# Shaping a minibinder against an adenine-specific DNA methyltransferase

The starting design is a 68-residue minibinder that rests a strand and a helix against its target, a site-specific DNA methyltransferase (adenine-specific).

Target sequence: MSHVRIRSPLLWYGGKCKLAQIIINLIPQHRCYVEPFAGGAHVLTQKPPAEFEVYNDIDGEVVNFLLELRKDPDRMAAALETLPYSRALYERWKWEEWPAEPFERAVRWFYINRSAVAAGNNHRSGWRHGNTRNPAKDFHTSISLLKAFAERFKYVQIECRDFREVIQVYDSPYTVF

Starting design: MIRRYREGNFLIIQIVDDDGSLTVIIAKKLGDDDYRPVFVAEFDKEEISDEELDEIIDFIVDYFERKR

Predicted starting complex, target first:
């Protein structure tokens, strides 16, 4: 059975997207795959599913986004579709106090993730813009990936812990990190 | 840019892409020209300090030296 490769909707510096297949080819035979610094999950989502899979990132914001996305991906996509691609909104949300409610927090986090020049939650990063590549289109393309991305995590064990703890917990003769 | 070096029985490969991503591959030596990857991770080079990176690599090398 051929595996289905899922593109991650999360912005990551291009190395993971570009290098994902090379990294996958280096992974030895295994039954358990653990990504201790998973971030946007670019390798995990493009790799053929292992019998046991673990996503870990100590960043509670990306983990919250994954949890809220999996809960109701259609709701997440709908909320994001209504947002304008705007420097003013980006700057406002970056500097305002963040909502406590998990869904609203996840929406804001994704917006910032896709709008920032630097990947991740970098509060020092500027707003992505340009006249050679349209980042507003890229933002909406990323929304279109959300449903498949959420479905890919259905059987993934999602951790939010220090990488040392995750390695110690999941290590086995058939685990690859 | 690609940086390669050894730490004990481990080969460390660091790949820095044009957009600032950093890929770290750690492989255990099994024989002449024979290495088995035991750890692969990607970082945002602007978000990880050299000290944090060294600490992570040292932990992985120590852990896999003892365990397998």
């Amino acid at each position: 059975m051929s595996h289905v490769r899922i593109r991650s909707p999360l912005l990551w510096y291009g190395g993971k997207c570009k290098l994902a297949q090379i990294i996958i080819n280096l992974i030895p035979q295994h039954r358990c795959y653990v990504e201790p610094f998973a971030g946007g999950a670019h390798v995990l989502t493009q790799k053929p599913p292992a019998e046991f899979e673990v996503y870990n990132d100590i960043d509670g914001e990306v983990v919250n986004f994954l949890l809220e996305l999996r809960k109701d991906p259609d709701r997440m996509a709908a909320a994001l579709e209504t947002l304008p691609y705007s420097r003013a909104l980006y700057e406002r949300w970056k500097w305002e106090e963040w909502p406590a409610e998990p869904f609203e927090r996840a929406v804001r986090w994704f917006y910032i993730n896709r709008s920032a020049v630097a990947a991740g939650n970098n509060h020092r990063s500027g707003w992505r813009h340009g006249n050679t590549r349209n980042p507003a289109k890229d933002f909406h393309t990323s929304i279109s990936l959300l449903k498949a991305f959420a479905e890919r995590f259905k059987y993934v064990q999602i951790e939010c812990r220090d990488f040392r703890e995750v390695i110690q917990v999941y290590d086995s003769p058939y685990t690859v990190f | 840019m690609i940086r390669r070096y050894r730490e004990g029985n481990f080969l460390i490969i660091q790949i820095v892409d044009d957009d600032g991503s950093l890929t770290v591959i750690i492989a255990k030596k099994l024989g002449d020209d024979d290495y088995r990857p035991v750890f692969v991770a990607e970082f945002d080079k602007e978000e990880i300090s050299d000290e944090e990176l060294d600490e992570i690599i040292d932990f992985i090398v120590d852990y896999f030296e003892r365990k397998r």

Every structure and every effect on binding described here is computed, not measured.

The binder's fourth strand pairs with the target through a backbone hydrogen bond from V40 to target F177, while its F39, A41 and F43 gather around target F37. From the helix, F59, Y63 and F64 cover a patch that includes target F163, I167 and F177, and binder R68 forms a salt bridge with target D171. Each step mutates the baseline, meaning the best design so far.

## The helix face

Given F to N at position 64, predicted binding drops. Binder F64 lies against target F177, and with asparagine the binder can no longer be placed reliably. A small polar amide is probably a poor substitute for a ring beside this aromatic residue. The starting design stays.

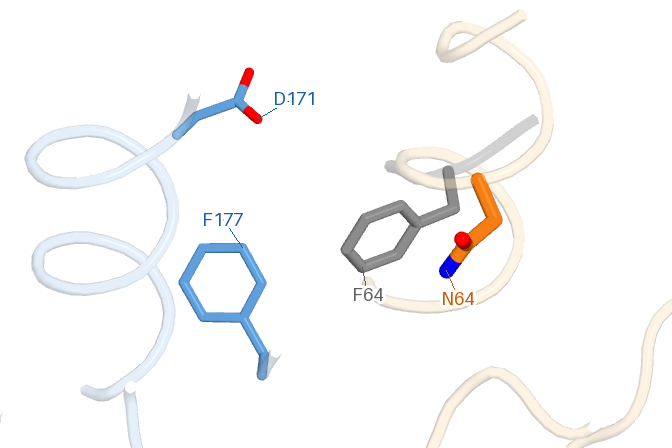
F to N at position 64, with the old side chain in gray, the new one in orange, and target D171 and F177 in blue. Throughout, dashed lines are the polar contacts of just the one model drawn; the text goes by what most predictions agree on, which may be fewer bonds.

Once F to M at position 59 and R to H at position 68 are introduced, the design becomes a weaker binder in the prediction. Beforehand, F59 touches target F163 and R164, while R68 pairs with target D171 and hydrogen-bonds to the backbone of target S172. The mutant has no dependable docked arrangement. Losing the ring, the charge or both could be responsible, and neither mutation is kept.

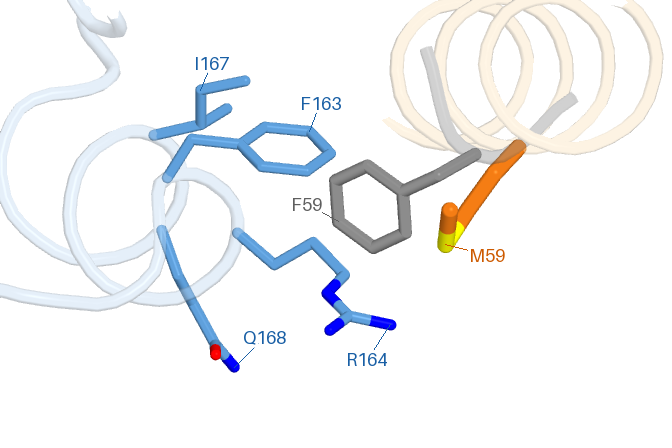
F to M at position 59, with target F163, R164, I167 and Q168.

## The fourth strand and neighboring helix

F to D at position 43 is expected to make the binder inferior to the baseline. Binder F43 meets target F37, whereas the aspartate variant finds no convincing position on the target. Burying a carboxylate against a nonpolar ring is costly, which may be why. F43 remains.

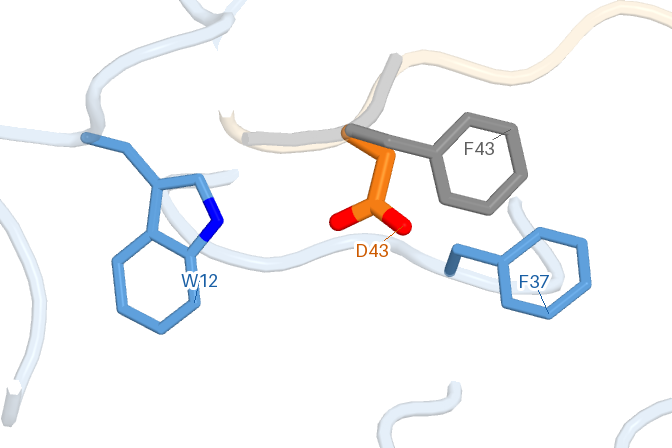
F to D at position 43, with target W12 and F37.

For E to P at position 42, the computed call is better. The glutamate only grazes target K16, L19, I23 and F37. Proline settles against target Y13, and binder D17 gains packing and a salt bridge with target K16. Proline seldom suits a strand, so the benefit may come from removing a charge from largely hydrophobic surroundings. P42 enters the baseline.

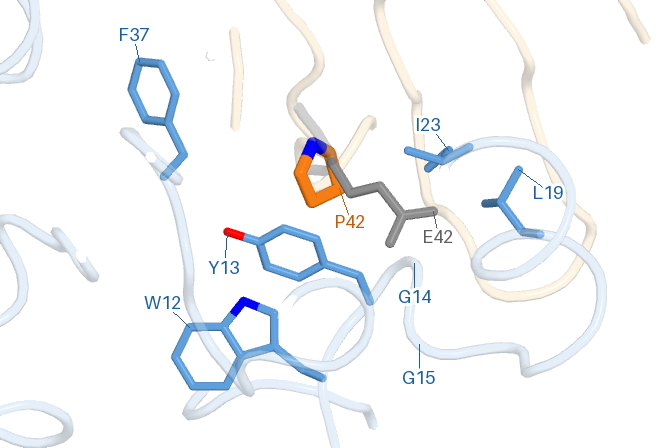
E to P at position 42, with target residues including Y13, L19, I23 and F37.

With D to N at position 44 and F to W at position 59, modelled binding rises. N44 touches target Y13 just as the aspartate does. W59 keeps the contacts with target F163 and R164 and extends to I167 and Q168 on the same target helix. The broader ring is a plausible explanation, but its effect cannot be separated from the loss of charge at position 44. Both mutations carry forward.

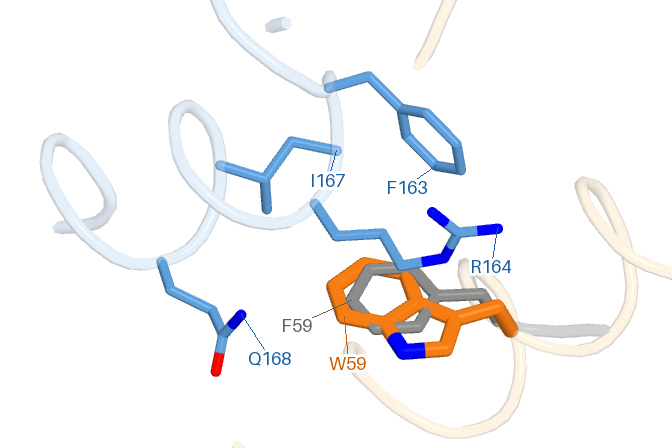
F to W at position 59, with target F163, R164, I167 and Q168.

After N to T at position 44, the design is predicted to bind more weakly. Either residue contacts target Y13, but binder D17 stops packing against target K16. The branched threonine may sit differently in the strand, although the contacts give no clear cause. N44 stays.

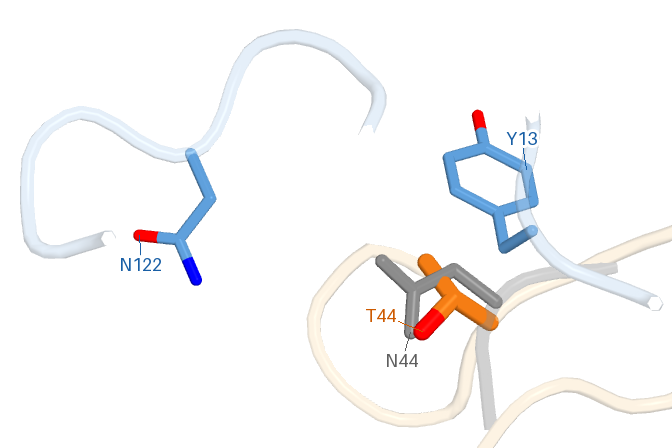
N to T at position 44, with target Y13 and N122.

P to I at position 42 makes the binder superior to the baseline in predicted binding. Proline reaches only target Y13, while isoleucine also reaches target L19 and I23, and binder I25 now meets target L26. The larger hydrophobic side chain probably fills this space better, and it suits a strand. Binder D17 again loses its packing on target K16, so that contact appears dispensable. I42 is adopted.

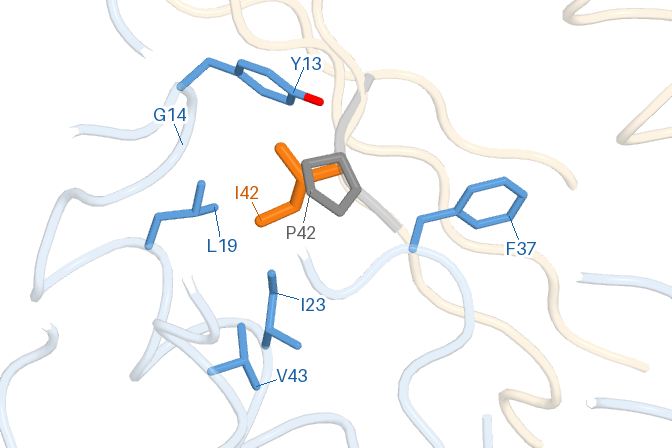
P to I at position 42, with target residues including Y13, L19 and I23.

## Around the target's Y13 loop and F37

For S to E at position 21, the prediction is far worse. On the third strand, S21 leans on target Y13. Glutamate keeps that contact and adds packing and a hydrogen bond at the backbone of target G14. However, binder D19 loses its own bond to G14, D18 loses a salt bridge with target K16, and I25 leaves target L26. Another acid near D18 and D19 may unsettle their arrangement. S21 is retained.

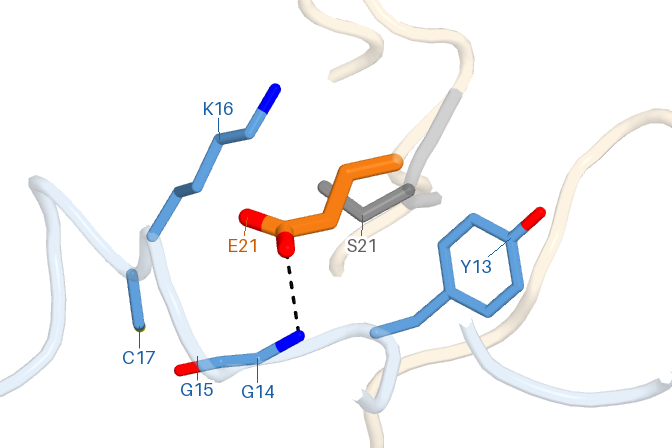
S to E at position 21, with target Y13 through C17.

When S to E at position 21 comes with F to L at position 39, computed binding drops. E21 spreads from target Y13 to G14 and C17, and the same contacts of binder D18, D19 and I25 disappear. Position 39 trades target P36, F37 and I167 for target F177. The setback is smaller than with glutamate alone, hinting that leucine offsets some of it, but the pair is discarded.

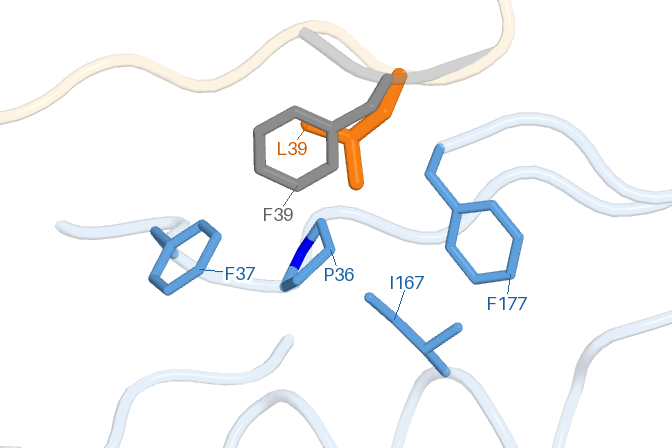
F to L at position 39, with target P36, F37, I167 and F177.

Once I to G at position 42 is introduced, the design becomes a far weaker binder in the model. Isoleucine's packing on target Y13, L19 and I23 gives way to faint contact with target Y13 and G14, and the binder moves. Its S21 and T23 find backbone hydrogen bonds at target G14 and G15, while the D18, D19 and I25 contacts are lost. The new bonds apparently cannot make up for an emptied hydrophobic site. I42 stays.

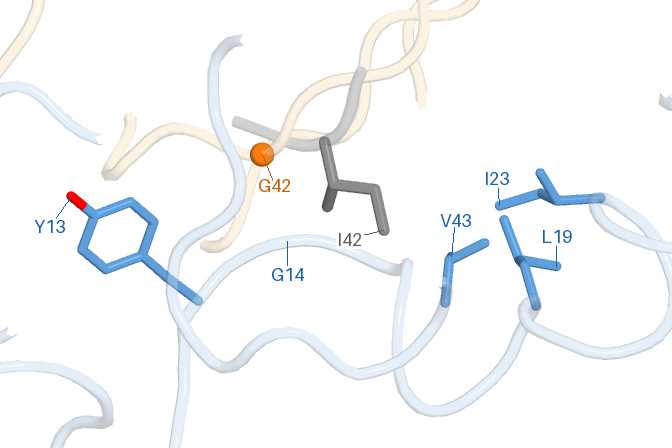
I to G at position 42, with target Y13, G14, L19, I23 and V43.

## Along the third strand

A to W at position 27 is expected to leave the binder on par with the baseline. Alanine has no lasting contact with the target. Tryptophan reaches target L26, but binder R36 loses target P28, so gain and loss may cancel. The baseline keeps A27.

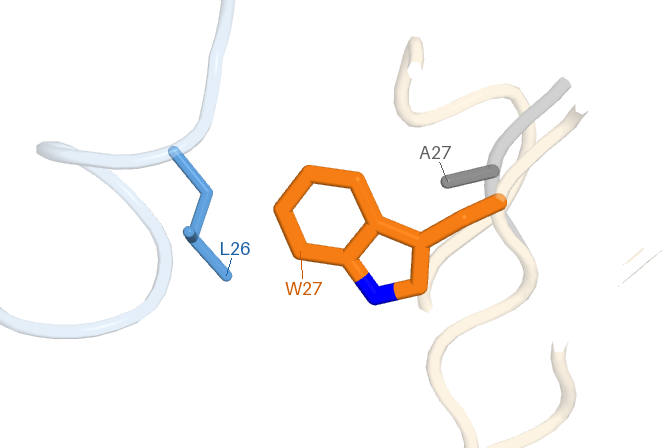
A to W at position 27, with target L26.

For L to R at position 30, the computed call is no real difference. Neither side chain consistently touches the target, which probably explains why the added charge matters so little. L30 remains.

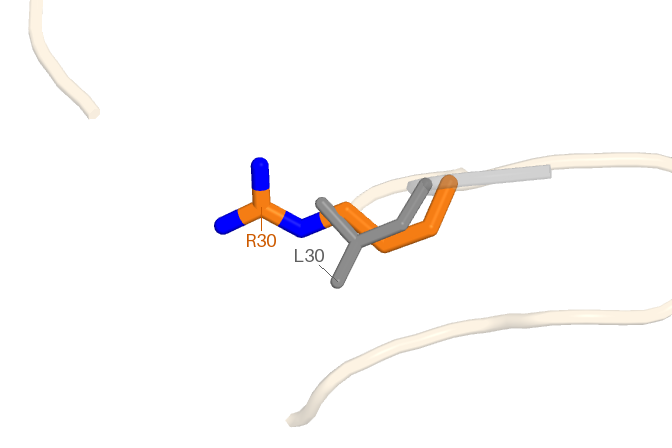
L to R at position 30, with no target residue near enough to be drawn.

## The strand pairing and its flanking loops

Given F to L at position 39 and K to H at position 67, predicted binding rises. Position 39 again leaves target P36, F37 and I167 for F177, and binder V38 adds a backbone hydrogen bond to that residue, extending the strand pairing. K67's salt bridge with target D171 dwindles to a glancing contact from histidine. Binder R68 takes over the bridge and also bonds to the backbone of target T175, while binder I56 loses target F37.

The smaller leucine may let the strands close up, and histidine may free the acid for R68. Neither is tested alone, so they share the credit, and both join the baseline.

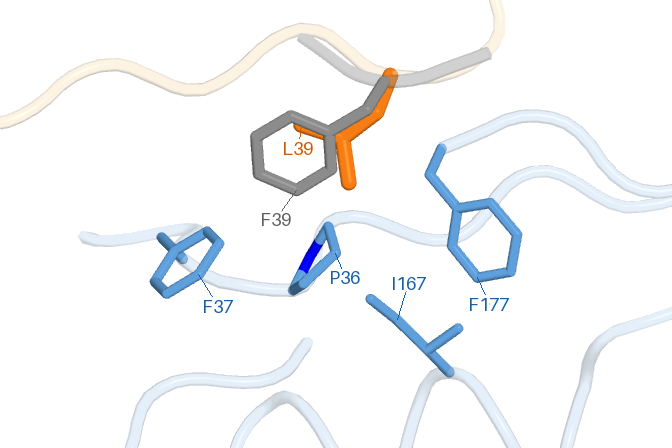
F to L at position 39, with target P36, F37, I167 and F177.

With R to N at position 36 and F to G at position 43, the design is modelled as a weaker binder. R36 rests on target P28, which asparagine hardly reaches. Glycine gives up the ring contact with target F37 and merely brushes target Y13, and binder D19 loses its bond to target G14. This fits the earlier result at position 43, though either mutation could contribute. Neither is kept.

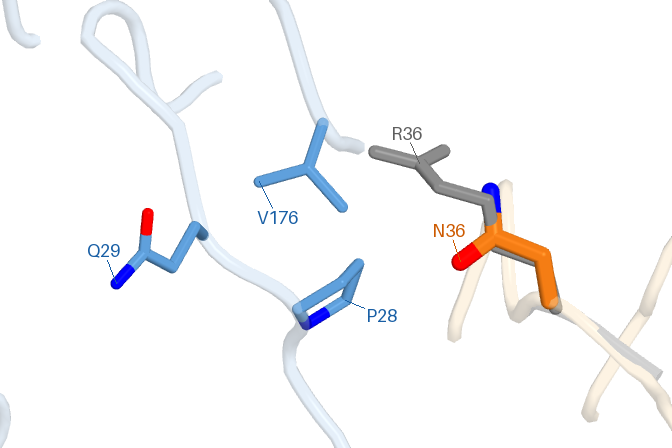
R to N at position 36, with target P28, Q29 and V176.

S to E at position 21, now on the baseline carrying L39 and H67, is predicted to make the binder inferior. Glutamate touches target K16 as well as Y13, and binder R68 gains a bond to the backbone of target S172, but binder I42 loses target Y13. The lost contact differs from those in the earlier glutamate variants, yet each time the longer, charged side chain seems to disturb other binder residues at this loop. S21 stays.

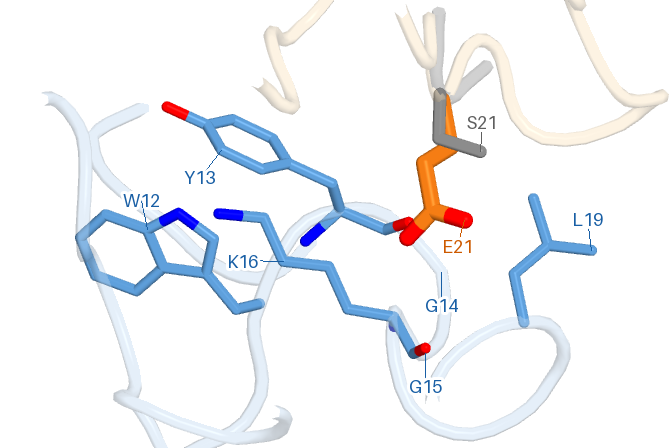
S to E at position 21, with target residues including Y13, G14 and K16.

## The whole interface

The best design overall carries L39, I42, N44, W59 and H67. It is predicted to bind far better than the start, with a confidently modelled interface.

Final design: MIRRYREGNFLIIQIVDDDGSLTVIIAKKLGDDDYRPVLVAIFNKEEISDEELDEIIDWIVDYFERHR

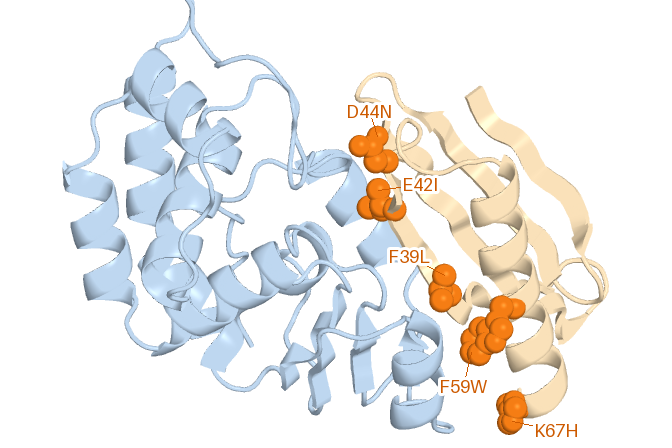
The final complex, with the target in pale blue, the binder in pale orange, and side chains that differ from the start as orange spheres.

The predictions favor a binder whose fourth strand pairs with target F177 through the backbone at positions 38 and 40, with hydrophobic side chains around it. The clearest preferences are isoleucine at 42, facing target Y13 and I23, phenylalanine at 43 against target F37, and phenylalanine at 64 against target F177. Beside target Y13, they prefer serine to glutamate at 21 and asparagine to threonine at 44.

On evidence from paired mutations only, they also favor a broad aromatic ring at 59 across the target's F163 to Q168 stretch, leucine at 39, and histidine at 67 with arginine at 68 bridging to target D171. The substitutions tried at 27 and 30 offer no predicted gain. The changes to avoid, by these predictions, are an acid at 21, 42 or 43, glycine at 42 and probably at 43, and a small polar residue at 64.